User: A tryptophan, one of a pair on the target's strands, marks the site for this minibinder. The target is a UBP-type domain-containing protein from Streptomycetaceae.

Target: MKQCTHVAALPLPEPGPLSETCLECLAEGTDPVQLRLCLTCGHVACCDSSPNRHATKHHADSGHPVMRTFEPGDDWRWCFVDHVLV

Starting binder: GLSRRERRRGYHREMRAMAREIMRELRAAGRLNPEGAEEVAEEYKKEHDPHMVGLALRLVLEELARQ

Modelled complex:
């Protein structure tokens, strides 16, 4: 399995979260199911099981390729470009 | 609404159920191998949260490696 090139290009250290929750969900009055953290800029946003899918919208708006779970006890990253866990 | 902890538990429960369903499909088709799992997962991404599908696929691949 080849390593994802987008992971190799991520800033180190990982950016800190810009918020504790999905601020877009708060503004819209919706509840996120799970949260994600953008590994390029620290944007915190709701997952694709949530009504508005703000993390995926953030990728579409910014081009930032990799996010990770922002849930306690979980440990995984996702590449939006390659459509896989990385 | 539900608490954040309850929403997290529901997500993980749904993900594990999806992994079991994928395994059942692979057995029925005689395709208990990584390539079959990846093809079924791609179909699941059309109708489901693709990140949950990715997590379910990881569980499926781990189980296949043990067989």
């Amino acid at each position: 399995m080849k390593q994802c090139t987008h992971v190799a290009a991520l800033p180190l250290p990982e950016p800190g979260p810009l918020s504790e929750t999905c601020l877009e969900c708060l503004a819209e009055g919706t509840d996120p199911v799970q949260l994600r953290l953008c590994l390029t800029c620290g944007h915190v946003a709701c997952c694709d099981s949530s009504p508005n899918r703000h993390a995926t919208k953030h990728h579409a708006d910014s081009g930032h390729p990799v996010m990770r779970t922002f849930e306690p006890g979980d440990d995984w990253r996702w590449c939006f470009v390659d459509h896989v866990l990385v | 609404g539900l608490s954040r902890r309850e929403r997290r538990r529901g997500y993980h429960r749904e993900m594990r159920a999806m992994a079991r369903e994928i395994m059942r499909e692979l057995r029925a088709a005689g395709r208990l191998n990584p390539e079959g799992a990846e093809e079924v997962a791609e179909e699941y991404k059309k109708e489901h949260d693709p990140h949950m599908v990715g997590l379910a696929l990881r569980l499926v691949l781990e189980e296949l490696a043990r067989q």

How do they meet?

Advisor: The binder's first helix lies mostly against target loops, while its third covers the target's Trp76 and Trp78. Every structure and outcome here is computed from predictions of the interface, not measured. Each round mutates the baseline, the best design so far.

User: The binder's Arg58, in helix 3, rests on the target's Leu85. Does the Arg58Gln variant hold on more tightly?

Advisor: Seemingly not; its predicted grip loosens, so the baseline stays. No reliable pose emerges, which leaves the cause open.

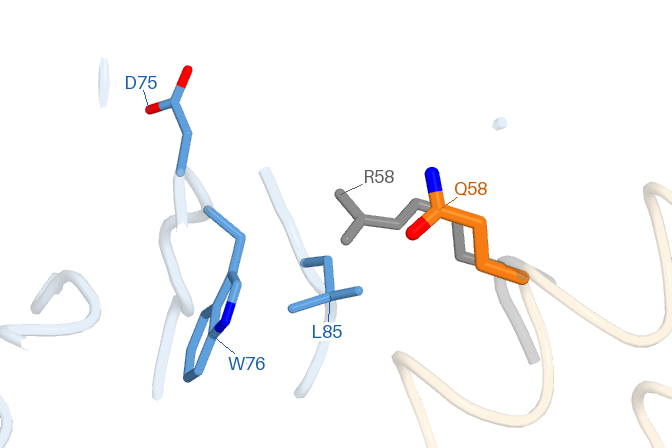
Arg58Gln, with the old side chain gray, the new one orange, and target residues Asp75, Trp76 and Leu85 blue. The close-ups each come from a single predicted structure, whose polar contacts are dashed; the text counts only contacts that most of the models share.

User: In helix 1, Arg7 touches the target's Val33 and hydrogen-bonds to its Pro32 backbone. In helix 3, His51 meets the target's Met67, Trp76 and Phe80 and hydrogen-bonds to Trp78. Could Arg7Trp with His51Trp weaken the interaction?

Advisor: Yes, it is predicted to weaken greatly. The variant cannot be placed with confidence. Either bulky ring may fit badly, but this round cannot separate them.

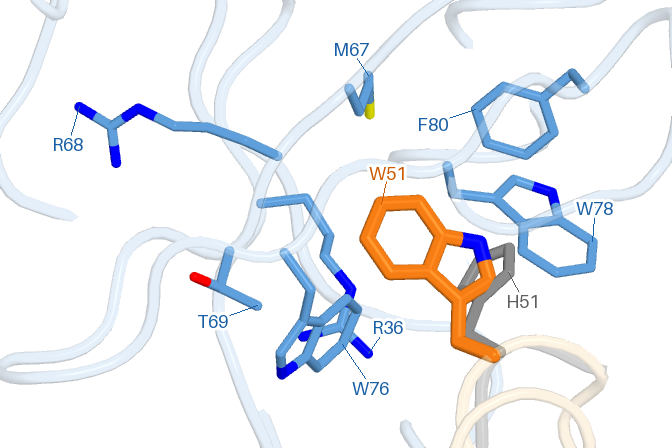
His51Trp among target residues Met67, Trp76, Trp78 and Phe80.

User: Tyr11, in helix 1, lies against the target's Val33, Gln34 and Ser49 and hydrogen-bonds to Arg36. Is Tyr11Asn going to bind worse?

Advisor: Yes, far worse in the prediction, with no dependable pose. Asparagine is probably too short to span those loops.

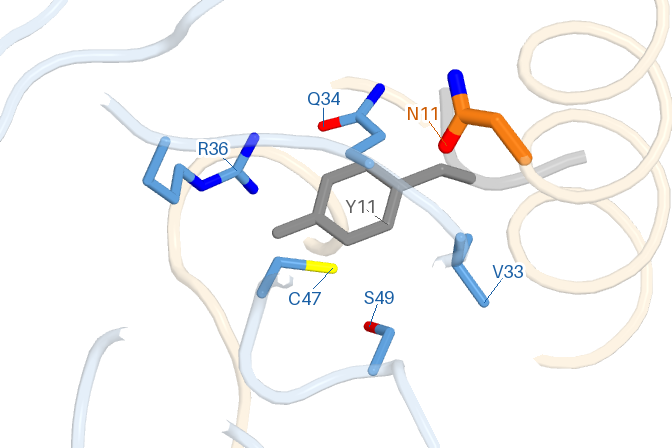
Tyr11Asn near target residues Val33, Gln34, Arg36 and Ser49.

User: Next along that helix, His12 hydrogen-bonds to the target's Asp74. Does His12Leu hold on more tightly?

Advisor: Seemingly not; the modelled hold slackens. Its placement is uncertain, but leucine's side chain cannot hydrogen-bond, which may explain the loss.

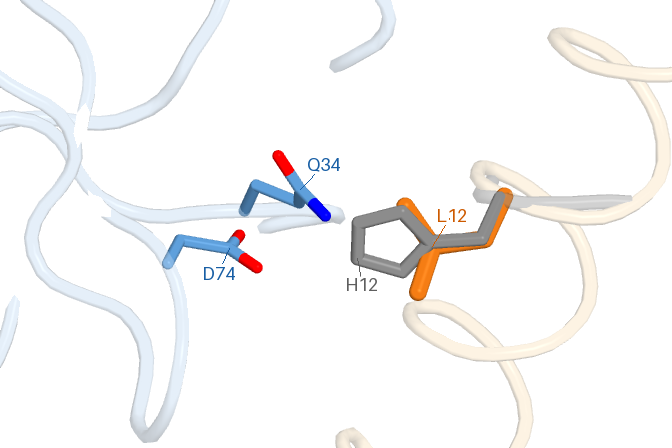
His12Leu beside target residues Gln34 and Asp74.

User: Arg8, in helix 1, touches the target's Glu71, hydrogen-bonds to the Pro72 backbone and forms a salt bridge with Asp74. Could Arg8Leu weaken the interaction?

Advisor: Yes, weakening is expected. The new contacts are unclear, though this acidic loop plausibly prefers a positive charge to a hydrocarbon.

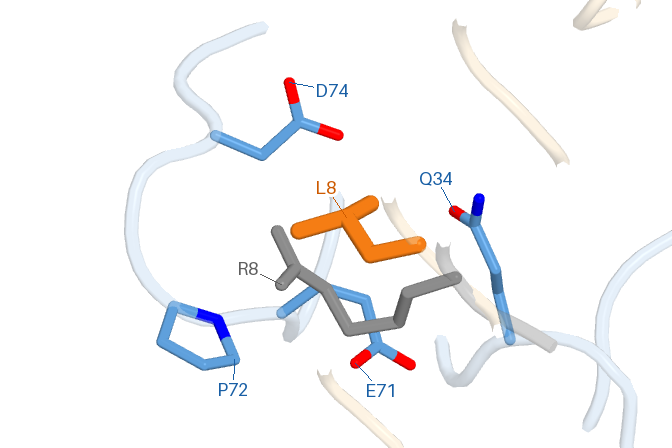
Arg8Leu with target residues Glu71, Pro72 and Asp74.

User: Arg4, early in helix 1, touches the target's Leu35 and pairs with Glu71. Is Arg4Ile going to bind worse alongside Tyr11Leu, which replaces the ring bonded to the target's Arg36?

Advisor: Yes, computed binding is far worse, and no trustworthy pose results. Both mutations remove polar groups, so either could be responsible.

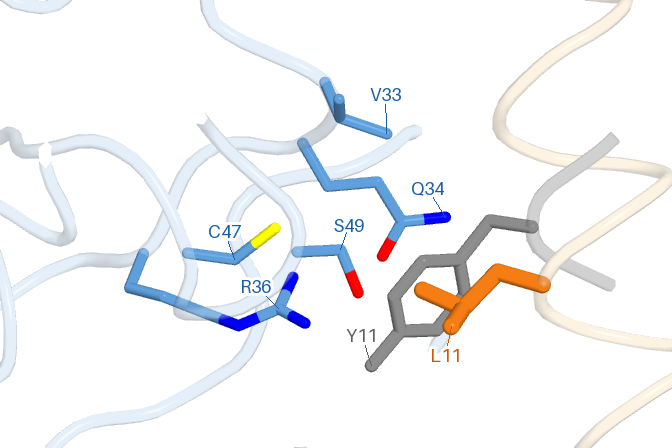
Tyr11Leu facing target residues Val33, Gln34 and Arg36.

User: Lys45, in helix 2, hydrogen-bonds to the target's His83 backbone. Does Lys45Ser with the same Tyr11Leu hold on more tightly?

Advisor: Seemingly not; the predicted grip loosens sharply, again without a clear pose. Losing tyrosine is the common suspect, though Tyr11Leu is not isolated. The starting design remains the baseline.

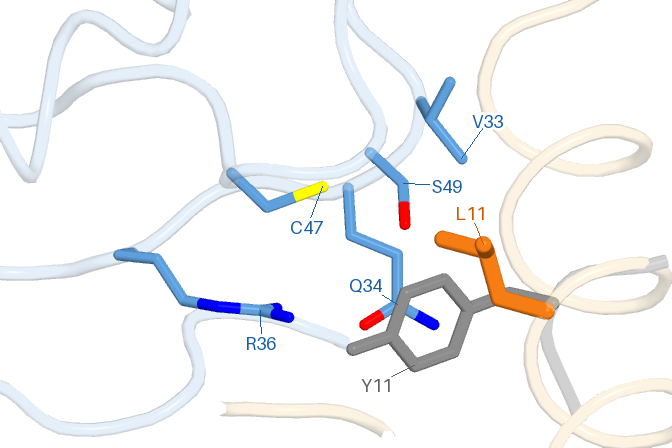
Tyr11Leu, laid onto the earlier design's pose, with target residues Val33, Gln34 and Arg36.

User: The binder's His51 sits against the target's Met67, Trp76, Trp78 and Phe80. Could His51Gln weaken the interaction?

Advisor: Unlikely; it is predicted to strengthen it greatly, and this becomes the baseline. Gln51 keeps the target's Met67 and both tryptophans, giving up Phe80 and the hydrogen bond to Trp78. A flexible amide may fit here more comfortably than a rigid ring, although the contacts alone don't explain the gain.

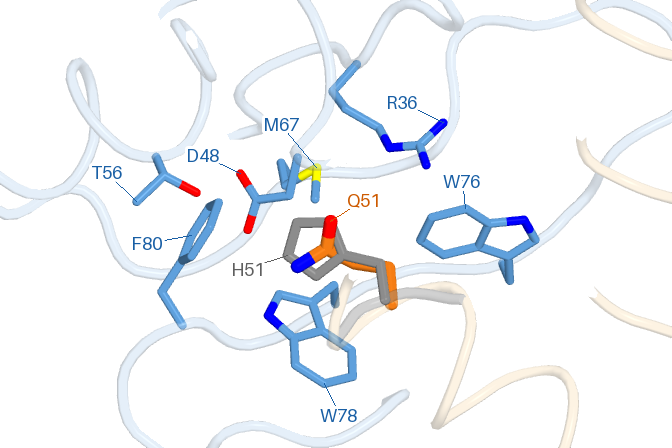
His51Gln among target residues Asp48, Met67, Trp76, Trp78 and Phe80.

User: The binder's Arg7 and Tyr11 both touch the target loop around Val33. Is Arg7His with Tyr11Thr going to bind worse?

Advisor: Yes, far worse than the new baseline, by prediction. The pose is unresolved; shorter side chains may fail to reach the loop, but their shares of the loss are unknown.

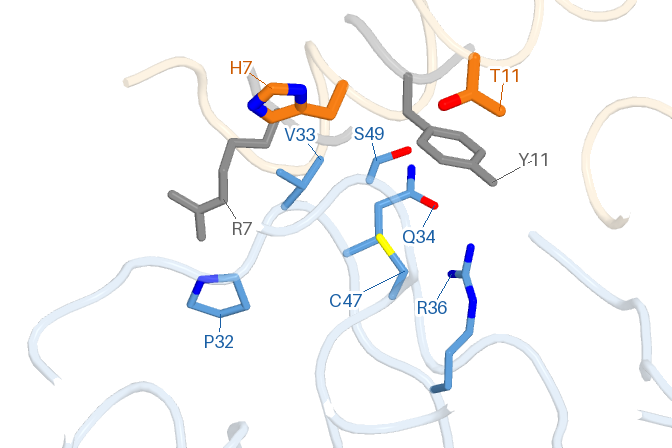
Tyr11Thr and Arg7His near target residues Pro32, Val33, Gln34 and Arg36.

User: In this baseline, Arg4 pairs with the target's Glu71, and Gly54 in helix 3 only grazes the target's Trp78 and Leu85. Does Arg4Tyr with Gly54Ala hold on more tightly?

Advisor: Seemingly yes; predicted binding improves, and both mutations join the baseline. Tyr4 lies on the target's Leu35 and hydrogen-bonds to Glu71, while Ala54 nestles against the target's Trp78 and Leu85. The binder's Arg7 gains a salt bridge to Asp31, its Arg8 reaches Gln34, and its Arg58 leaves Leu85. Alanine may fill a gap and steady the helix, and tyrosine combines packing with polarity, but neither earns the credit alone.

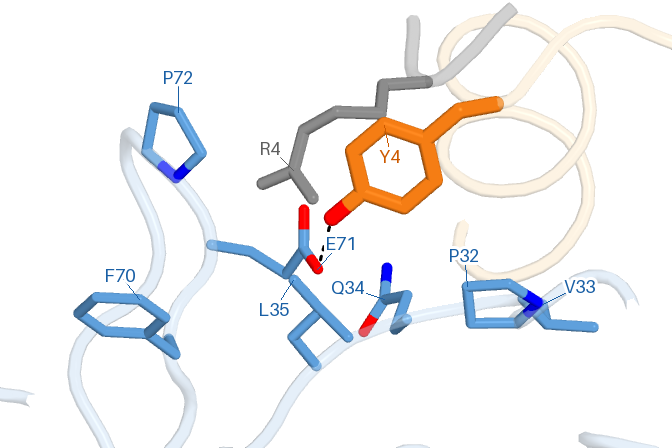
Arg4Tyr beside target residues Leu35, Phe70 and Glu71.

User: The binder's Arg7 now engages the target's Asp31, Val33 and Pro32 backbone. Could Arg7Leu weaken the interaction?

Advisor: Yes, the modelled interaction weakens. Leucine only brushes those residues, suggesting that arginine's reach, charge and hydrogen bonding help secure this loop.

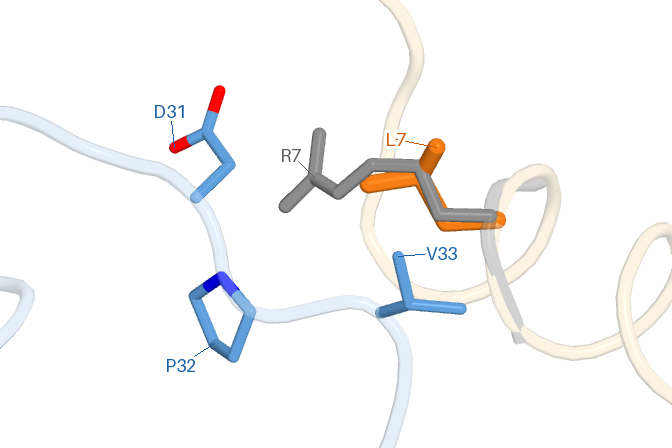
Arg7Leu with target residues Asp31, Pro32 and Val33.

User: In the baseline, Gln51 hydrogen-bonds to the target's Asp48 besides touching Met67 and the tryptophans, and Ala54 meets the target's Trp78 and Leu85. Is Gln51His with Ala54Gly going to bind worse?

Advisor: Yes, it is expected to bind far worse. Histidine regains the target's Phe80 and the Trp78 hydrogen bond, but loses Trp76 and the Asp48 bond, while glycine hardly reaches anything. The earlier single mutation suggests position 51 matters here; glycine's share is unknown.

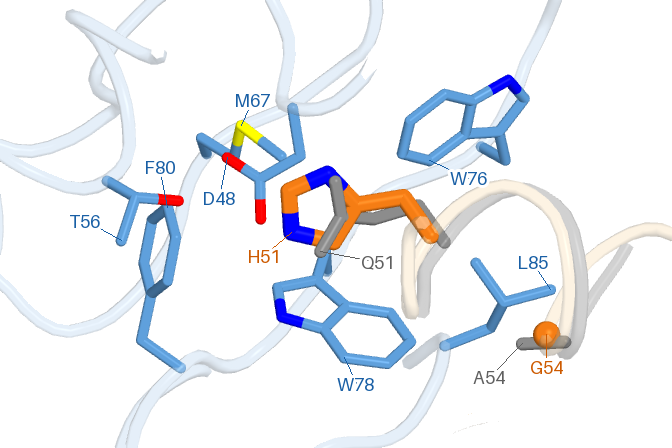
Gln51His and Ala54Gly among target residues Asp48, Trp76, Trp78 and Leu85.

User: Asp49, in a binder loop, hydrogen-bonds to the target's Ser49 but sits near the similarly charged Asp48. Leu55, in helix 3, contacts the target's Trp76 and Leu85. Does Asp49Glu with Leu55Tyr hold on more tightly?

Advisor: Seemingly not; the computed grip is much looser. Glu49 gains a salt bridge to the target's Arg36, but Tyr55 loses Leu85 and the binder's Lys45 releases His83. The new bridge apparently cannot offset the other changes.

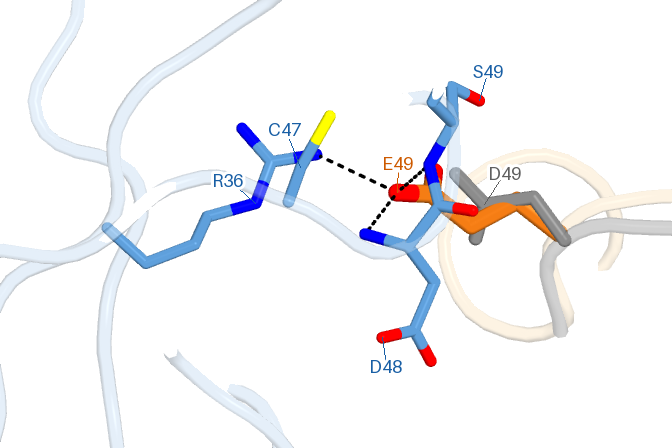
Asp49Glu near target residues Arg36, Asp48 and Ser49.

User: Could Leu55Tyr alone, replacing that leucine on the target's Trp76 and Leu85, weaken the interaction?

Advisor: Yes, predicted binding drops steeply, so this mutation suffices for a large loss. Tyr55 keeps the target's Trp76 but misses Leu85, even as the binder's Arg58 returns there. Branched leucine probably fits between the two better than a flat ring.

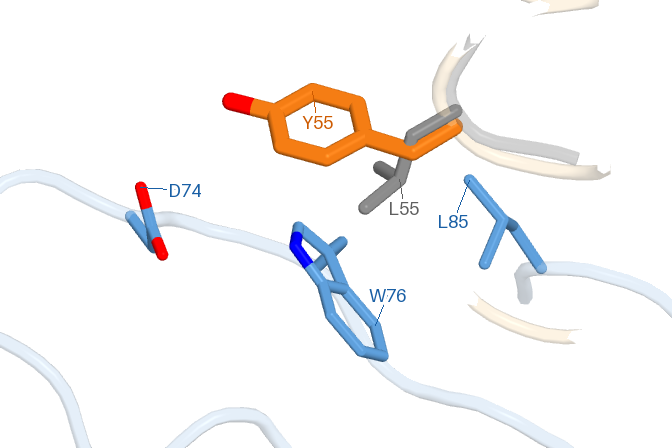
Leu55Tyr with target residues Asp74, Trp76 and Leu85.

User: A turn beyond that leucine, the binder's Arg58 just skims the target's Asp75 and Trp76. Is Leu55Phe with Arg58Ser going to bind worse?

Advisor: Yes, far worse as modelled. Phe55 also touches the target's Trp76 without Leu85, and Ser58 makes no lasting contact. The resemblance to tyrosine points to ring shape more than the hydroxyl, though Arg58Ser may contribute.

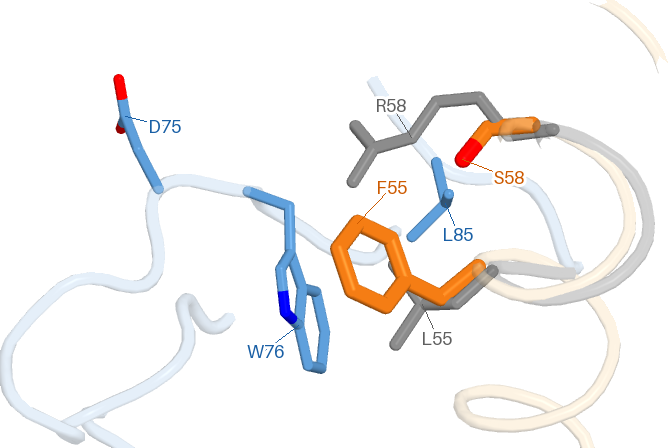
Leu55Phe and Arg58Ser beside target residues Asp75, Trp76 and Leu85.

User: The baseline's Tyr11 covers the target's Val33, Gln34, Cys47 and Ser49 and bonds to Arg36. Does Tyr11Ser hold on more tightly?

Advisor: Seemingly not; its predicted hold is far weaker. Serine retains only the target's Gln34, and the binder's Arg7 loses its bridge to Asp31. A hydroxyl seems to be of little use without the ring that positions it and fills the space.

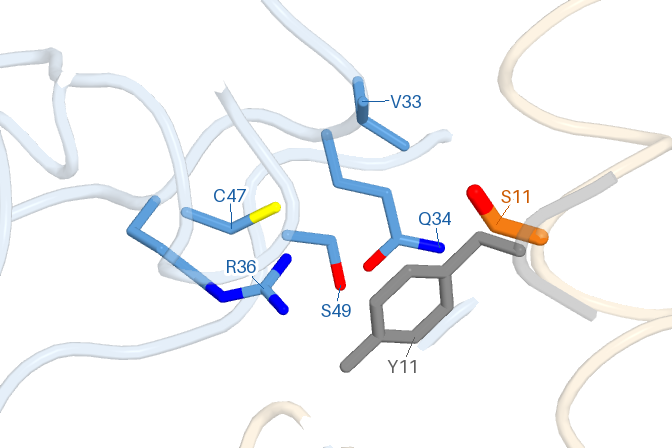
Tyr11Ser facing target residues Val33, Gln34, Arg36, Cys47 and Ser49.

User: The binder's Arg8 now contacts the target's Gln34 and pairs with Glu71, while Met52 in helix 3 scarcely reaches the target's Ser49. Could Arg8His with Met52Gln weaken the interaction?

Advisor: Yes, it is expected to weaken. His8 touches the target's Glu71 without a salt bridge and loses Gln34, while Gln52 stays peripheral. Target contacts at Asp31, Cys47 and Met67 also suffer. Losing arginine is the likelier cause, though it is not isolated here.

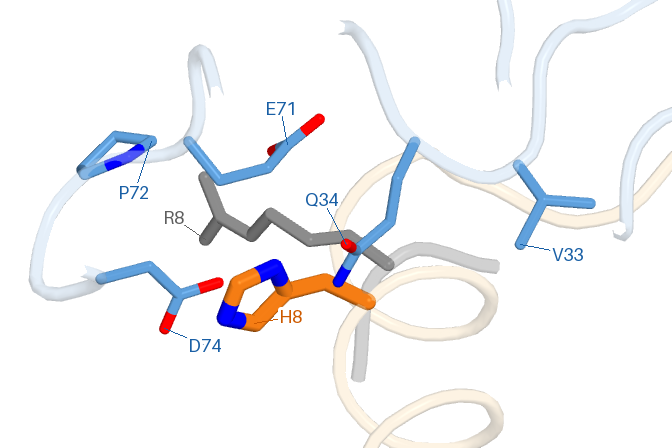
Arg8His near target residues Gln34, Glu71 and Asp74.

User: The binder's Asp49 bonds to the target's Ser49, both backbone and side chain, beside the negative Asp48. Is Asp49Lys going to bind worse?

Advisor: Yes, worse in the prediction, so the baseline stays. Lysine touches both residues but loses the hydrogen bonds and approaches the target's positive Arg53. Reversing the charge probably trades one repulsion for another.

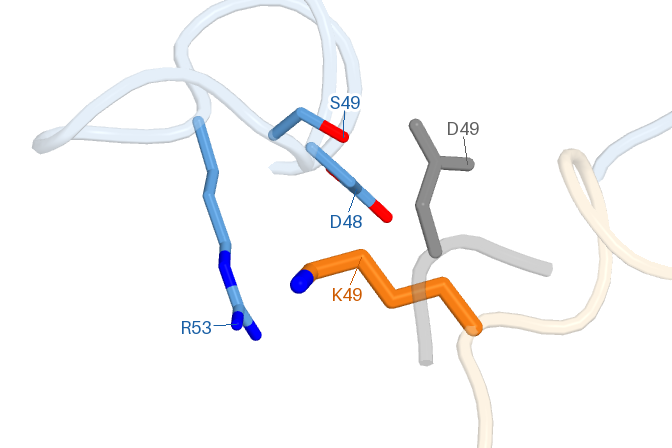
Asp49Lys with target residues Asp48, Ser49 and Arg53.

User: Which design is best overall, and what does this target want?

Advisor: The best carries Arg4Tyr, His51Gln and Gly54Ala. It is predicted to bind far better than the start, with a confidently modelled interface.

Final binder: GLSYRERRRGYHREMRAMAREIMRELRAAGRLNPEGAEEVAEEYKKEHDPQMVALALRLVLEELARQ

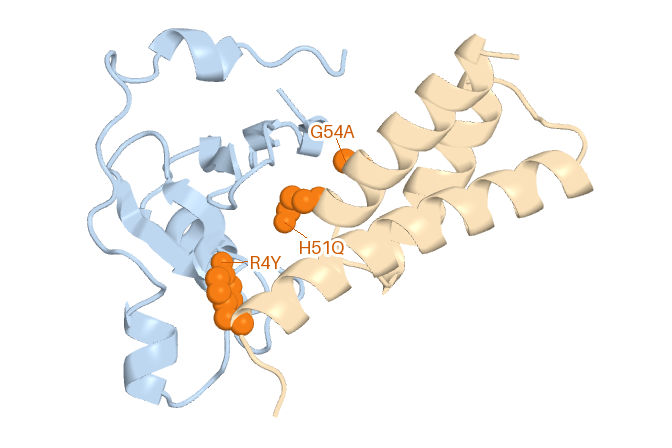
The whole final complex, with the target pale blue, the binder pale orange and the side chains changed by Arg4Tyr, His51Gln and Gly54Ala as orange spheres.

On the binder's first helix, the predictions favor long side chains that both pack and hydrogen-bond. Tyr11 looks central, since every variant lacking it fares far worse. Arg7 and Arg8 suit the target's acidic Asp31 and Glu71, His12 offers a partner to the target's Asp74, and Tyr4 fits by the target's Leu35.

Over the target's tryptophans and Leu85, they favor modest, nonaromatic side chains: glutamine at binder position 51, leucine at 55, and alanine at 54, whose gain comes jointly with Tyr4. In the preceding binder loop, Asp49 is worth keeping for its hydrogen bonds despite the nearby negative charge.

They disfavor shrinking the binder's Tyr11, putting leucine at 7, 8 or 12, placing rings at 51 or 55, reversing the charge at 49, and swapping Arg58 for glutamine.